# Reading a minibinder's interface with EAF3

Our target is the chromatin modification-related protein EAF3 of Saccharomyces cerevisiae.

Target sequence: GHMVDLEQEFALGGRVLAFHGPLMYEAKILKIWDPSSKMYTSIPNDKPGGSSQATKEIKPQKLGEDESIPEEIINGKSFFIHYQGWKSSWDEWVGYDRIRAYNEENIAMKKRLANEAGSTGSAPATGGVKKPHRYR

Starting design, a 68-residue minibinder: PRLDISDEKLWEVYREVRRIYPGASELTLRRQTAAWALVAAGQQPVPERLDLYMDDIWRRVQALEAQQ

Here is the predicted structure of the unmutated complex.
């Protein structure tokens, strides 16, 4: 199945779709967590004050003191993502349950979910989307 | 500001989020509950609205949890 192609679809700097709440959003992979080494790799940081092409090393790092990966995903490959157009304060670690390949099928799903939320939600028993757009 | 959603509905949203993400960190629960609550209230869960209502939603969830 498509699980065998995960390395090719989920790379540093790659574009993905990710669930945030009941909807999907475009996102970019900033870091990838390797559960075997307990380290992550990051896209290279090209600072304006330095040479933009001088160093492009991908170095494994340990989690910082202010970083945590949810316990339910820390034992698997995990991705620190940036939602396109969102503040960086919303960047977060997600697992395979919330990340999807950036392809035509998943883009169609993103649009369908947004349309269902925007028009009228048949709330599930647990209470989901409300119907009227007139609510704030 | 206070999100226009009843405490009963907000509690239902929170319980569903916890069922979907068992063992999630508090930060994950706060973010997910806010996103689901906004949609339940008929609003778009864009960053501006998430930032605006996050604290109201979470304070209400904590109060409701203490009542259990």

All structures and binding outcomes here are predictions, with no experiment behind them.

The binder's helix 2 lies across the target's His20, Gly21 and Pro22, and its Arg31 forms a salt bridge with target Glu92. From helix 3, Pro47 and Leu50 meet an aromatic patch formed by the target's Trp86 and Trp90, while Asp51 pairs with target Lys87.

Each mutant is built on, and compared with, the working design: the best so far. Edits are carried forward only when the mutant improves on it.

## Helix 3 and the periphery

Problem: Assume Pro47→Leu is introduced in helix 3. Is binding predicted to drop?

Solution: Yes, it is predicted to drop. Leucine keeps proline's contact with target Trp86 and adds target Tyr83, but the binder moves. It picks up target Pro132, while its loop residue Tyr21 leaves target Arg98. Proline's compact, rigid ring may seat the helix better.

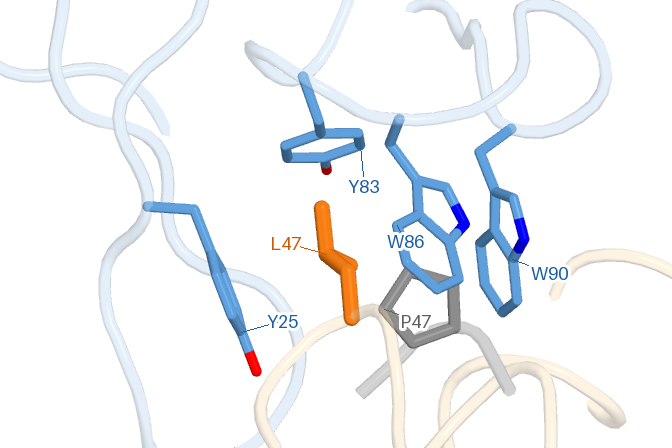
Pro47→Leu near target Tyr83, Trp86 and Trp90, with the old side chain gray, the new one orange and target residues blue. Here and below, any dashes link polar atoms that lie close in one sampled model; the description keeps to bonds found in a majority of the models.

Problem: Say what Gly23→Leu, in a binder loop, does to the interaction.

Solution: Nothing notable; the predicted interaction holds. Both residues only graze target Glu72, whose charge offers a greasy side chain little.

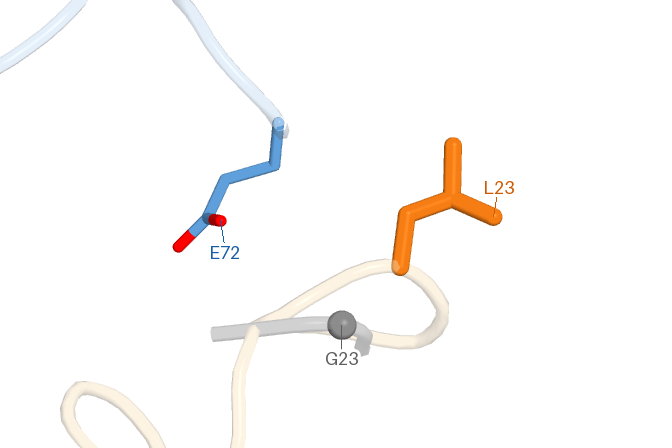
Gly23→Leu beside target Glu72.

Problem: Pick the word for binding with Glu16→Asp in helix 1: stronger or weaker?

Solution: Neither; it is predicted to be about equal. The binder repositions, but neither acid holds a lasting target contact, so length seems unimportant here.

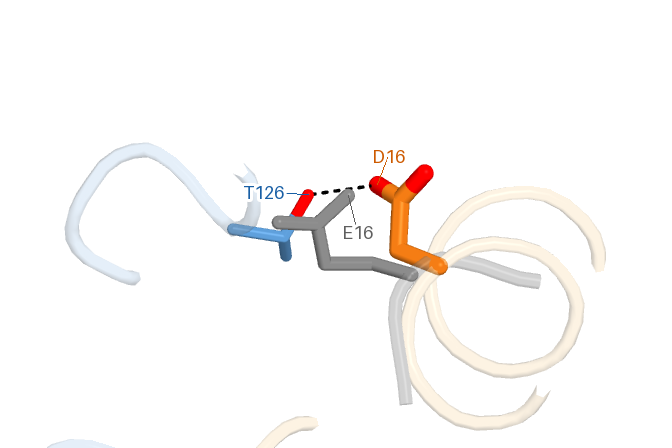
Glu16→Asp near target Thr126.

## Helix 2 and its neighbours

Problem: Tell me whether Ala35→Phe, in helix 2, affects binding.

Solution: It seems to: predicted binding weakens sharply. Alanine rests against target His20, whereas the mutant finds no reliable placement. There is probably room for a methyl group but not a ring.

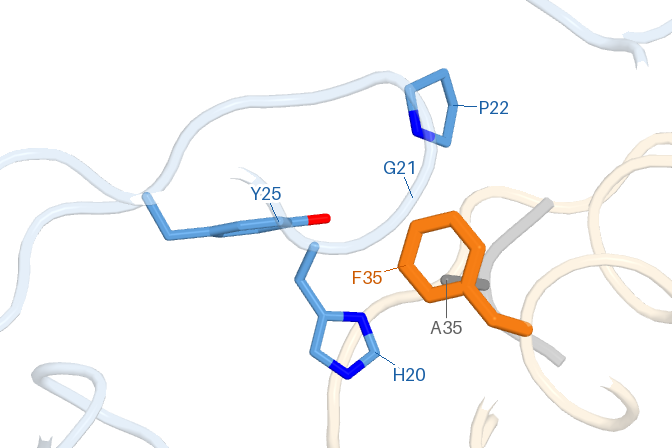
Ala35→Phe near target His20, Gly21 and Pro22.

Problem: Do Lys9→Arg in helix 1 and Trp36→Tyr in helix 2 make the binder stickier?

Solution: Yes, stickier by prediction, and both edits enter the working design. Lys9 brushed target Gly127; arginine has no persistent partner. Tyrosine, like tryptophan, lays a flat ring over target Gly21 and Pro22. The binder resettles, bringing its Asp51 snugly against target Trp90. We cannot credit either edit separately.

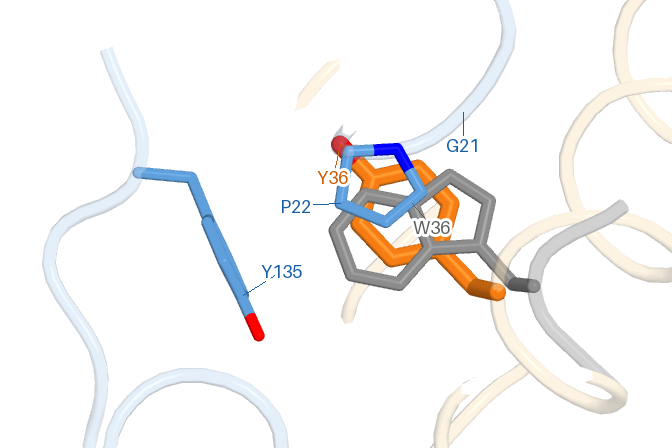
Trp36→Tyr beside target Gly21, Pro22 and Tyr135.

Problem: What are Gln32→Thr in helix 2 and Leu50→Ile in helix 3 likely to do to binding?

Solution: Likely diminish it greatly, and no trustworthy complex emerges. Gln32 hydrogen-bonded to the backbone of target Gly21; Leu50 nestled among target His20, Trp86 and Trp90. Threonine may fall short, and isoleucine may branch in the wrong place. Either could be responsible.

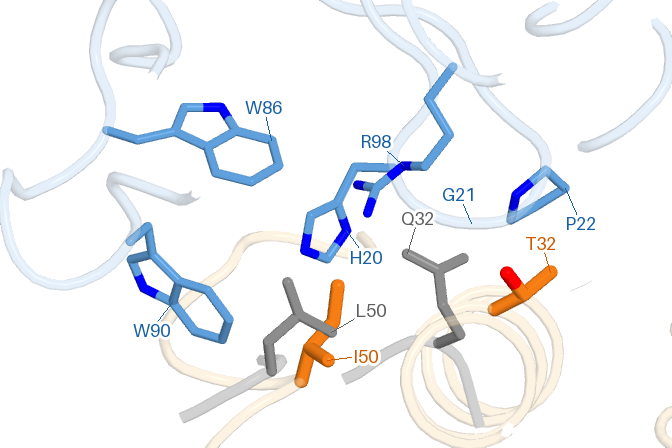
Gln32→Thr and Leu50→Ile near target His20, Gly21, Trp86 and Trp90.

Problem: Assume Arg31→Tyr is introduced in helix 2. Is binding predicted to drop?

Solution: Yes, steeply, with no convincing bound position. Arginine paired with target Glu92, lay against target Trp90 and hydrogen-bonded to the backbone of target Ser89. A neutral, stiffer tyrosine presumably cannot do all that.

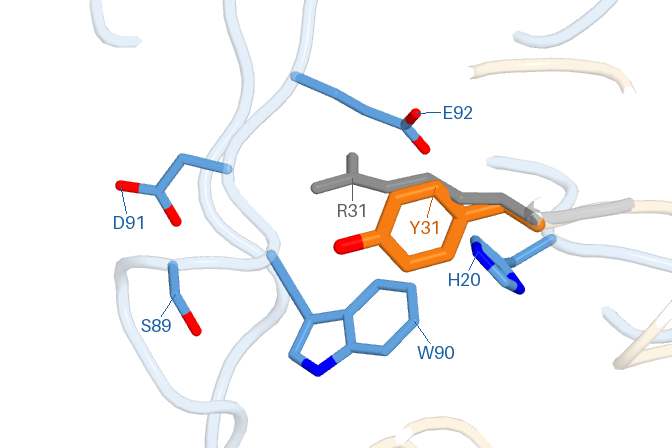
Arg31→Tyr, laid onto the earlier design's pose, near target Ser89, Trp90 and Glu92.

Problem: Say what Arg31→Lys and Leu50→Val together do to the interaction.

Solution: They loosen the predicted interaction greatly. Lysine keeps the charge but none of arginine's contacts, and the shorter valine leaves the target's tryptophans, just skimming target His20. The binder slips: its Pro47 gains target Trp90, but its links to target Glu72 and Lys87, and Ala35's contact, break. Both edits are suspects.

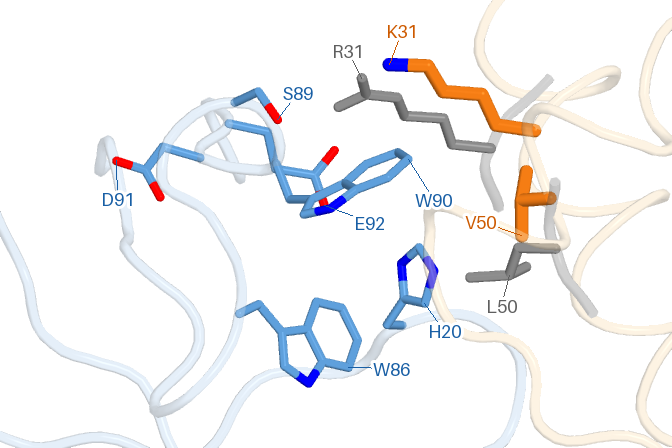
Arg31→Lys and Leu50→Val near target His20, Trp86, Trp90 and Glu92.

Problem: Pick the word for binding with Tyr36→Asp in helix 2: stronger or weaker?

Solution: Much weaker, by prediction. The binder shifts, and aspartate trades the ring's contacts with target Gly21 and Pro22 for a salt bridge to target Arg134. An ion pair apparently cannot replace that flat covering surface.

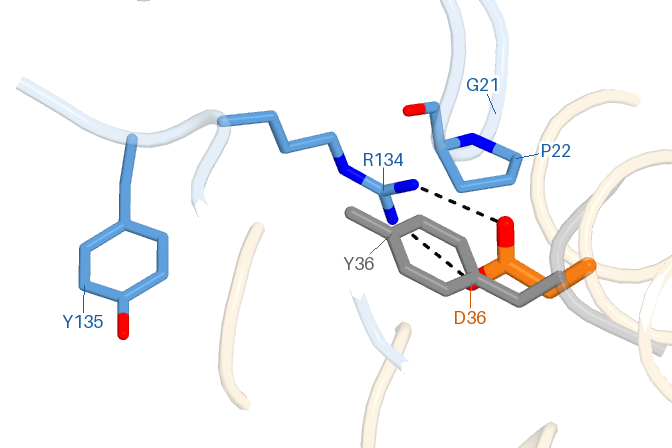
Tyr36→Asp near target Gly21, Pro22 and Arg134.

## Around the target's tryptophans

Problem: Tell me whether Asp51→Glu, in helix 3, affects binding.

Solution: It seems to: predicted binding improves, and Glu51 joins the working design. Both acids pair with target Lys87, and both touch and hydrogen-bond to target Trp90, so the contacts do not explain the gain. Perhaps the longer chain reaches with less strain; glutamate also suits helices better.

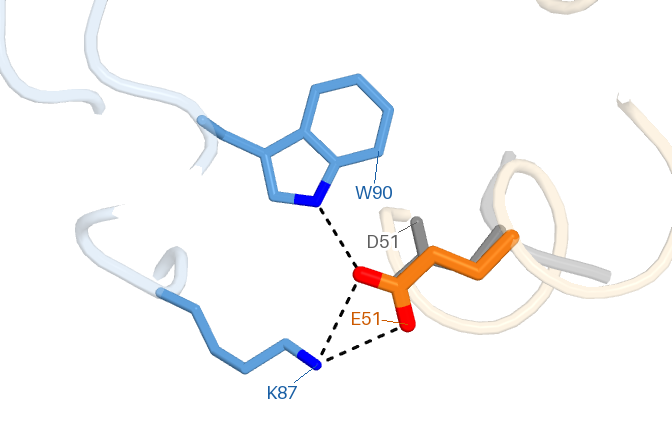
Asp51→Glu beside target Lys87 and Trp90.

Problem: Do Tyr21→Phe in the loop and Leu50→Phe in helix 3 make the binder stickier?

Solution: No, far less sticky by prediction, with no dependable placement. Tyr21, which leaned on target Arg98, loses its hydroxyl, and a rigid ring replaces leucine against target Trp86 and Trp90. Crowding is plausible, but neither edit is isolated.

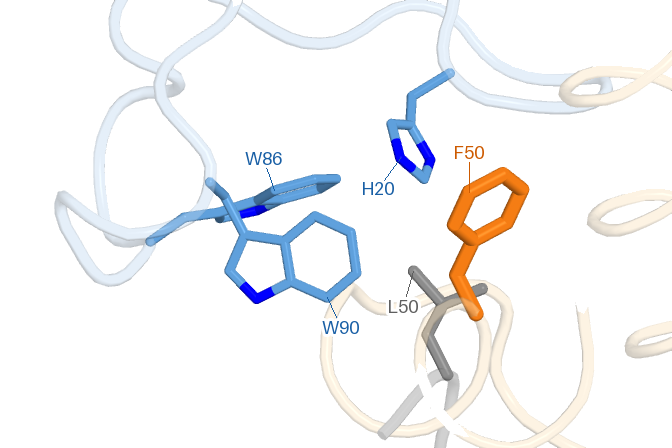
Leu50→Phe near target His20, Trp86 and Trp90.

Problem: What are Pro47→Met and Glu51→Asp, both in helix 3, likely to do to binding?

Solution: Likely diminish it greatly. Methionine keeps both target tryptophans and adds target Lys87, aspartate keeps glutamate's partners, and the displaced binder touches target Lys131 with its Ile20. The contacts give no clear cause. Aspartate has already fared worse than glutamate, and losing proline may add to the cost.

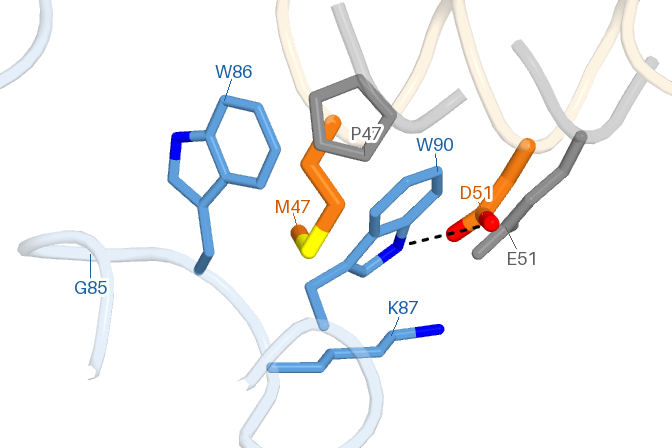
Pro47→Met and Glu51→Asp near target Trp86, Lys87 and Trp90.

Problem: Assume Arg49→Ala is introduced in helix 3. Is binding predicted to drop?

Solution: Yes, it is predicted to drop. Neither residue has a stable target contact, and binder Val39 even gains target Ala117, so the interface leaves this unexplained. Arginine might support the binder's own fold.

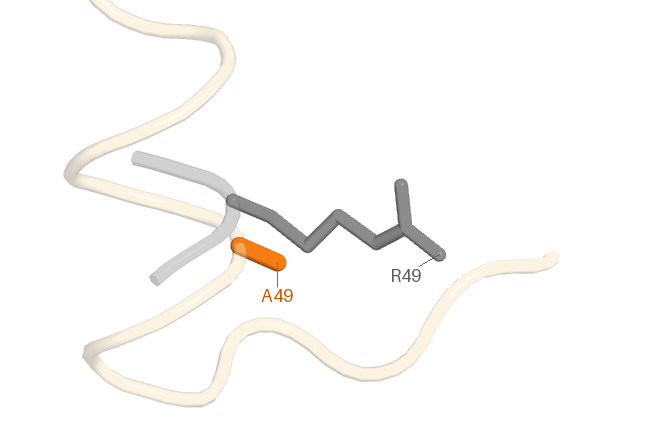
Arg49→Ala, with no target residue close enough to draw.

## Across helices 2 and 3

Problem: Say what Arg31→Tyr does to the interaction now that Glu51 is present.

Solution: It loosens the predicted interaction greatly, as before. Tyrosine still touches target Trp90 but forfeits the salt bridge to target Glu92. As the binder moves, its Ala35 leaves target His20 and its Glu51 loses the hydrogen bond to target Trp90. Arginine seems to position its neighbours too.

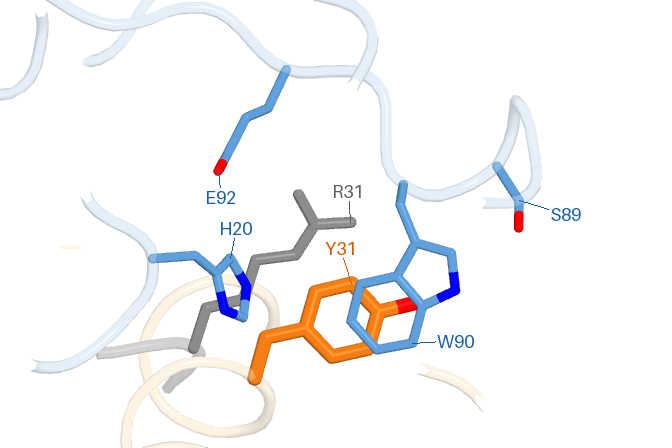
Arg31→Tyr near target His20, Trp90 and Glu92.

Problem: Pick the word for binding with Gln32→Glu in helix 2: stronger or weaker?

Solution: Much weaker, by prediction. In a shifted complex, glutamate keeps the hydrogen bond to target Gly21's backbone and gains a salt bridge with target Arg98, but sits close to target Glu92. Repulsion between the acids may outweigh the new pairing.

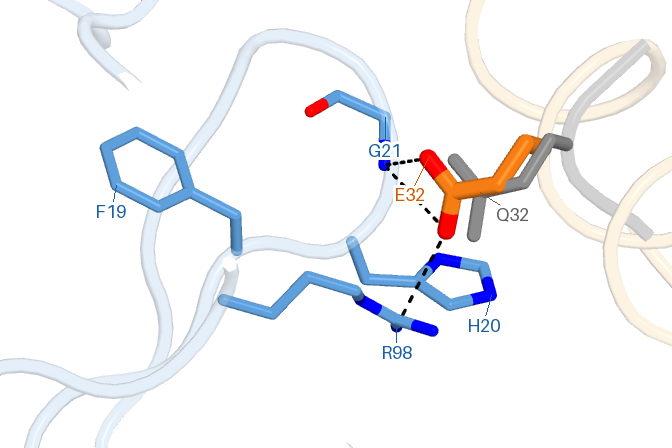
Gln32→Glu near target His20, Gly21 and Arg98.

Problem: Tell me whether Thr28→Lys and Tyr36→Lys, both in helix 2, affect binding.

Solution: They seem to: predicted binding weakens severely. Lys28 gives up threonine's hydrogen bond to target Glu72 and approaches the like-charged target Arg98. Lys36 keeps target Pro22 but loses target Gly21 and Val129. The binder slides, gaining target Ala117 while its Arg31, Ala35 and Glu51 shed contacts. Repulsion and the missing ring could each contribute.

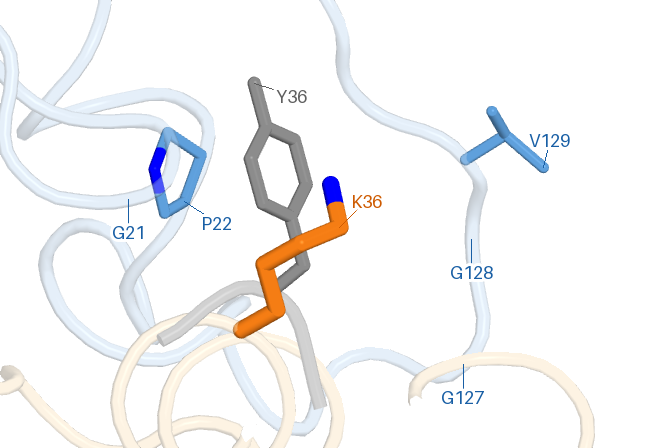
Tyr36→Lys near target Gly21, Pro22 and Val129.

Problem: Does Leu50→Tyr, in helix 3, make the binder stickier?

Solution: No, it is predicted to be far less sticky. Tyrosine keeps both target tryptophans and also touches and hydrogen-bonds to target His20, but binder Glu51 loses its hold on target Trp90. The bulky ring probably pushes its neighbour away.

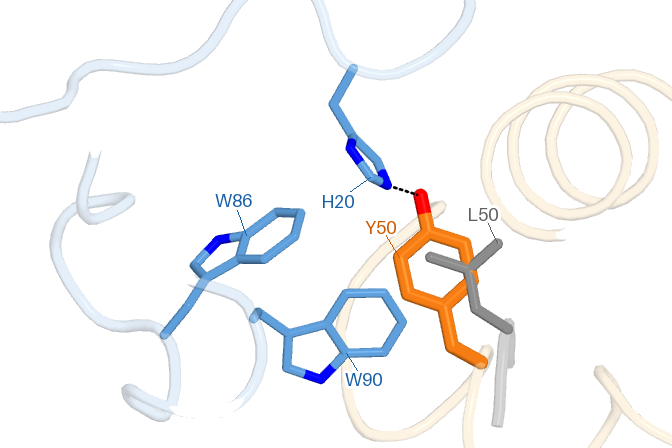
Leu50→Tyr near target His20, Trp86 and Trp90.

## The whole interface

The best design carries Lys9→Arg, Trp36→Tyr and Asp51→Glu. Its modelled interface is confident, and it is predicted to bind far better than the start.

Final design: PRLDISDERLWEVYREVRRIYPGASELTLRRQTAAYALVAAGQQPVPERLELYMDDIWRRVQALEAQQ

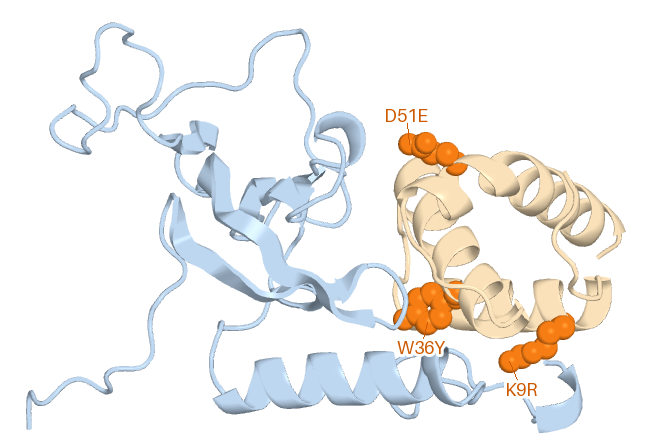
The final complex, with the target pale blue, the binder pale orange and the side chains that differ from the start as orange spheres.

What does EAF3 want? On binder helix 2, the predictions favor arginine at 31, reaching target Glu92 and Trp90; neutral glutamine at 32 for the backbone of target Gly21; small alanine at 35 against target His20; and an aromatic ring at 36 over target Gly21 and Pro22.

On helix 3, they favor proline at 47 and leucine at 50 against target Trp86 and Trp90, with glutamate at 51 linking target Lys87 and Trp90. Arg49 is worth keeping, though the reason is unclear.

They argue against bulky rings at binder positions 31, 35 and 50, against acids at 32 and 36, and against any new contact bought by disturbing these central ones.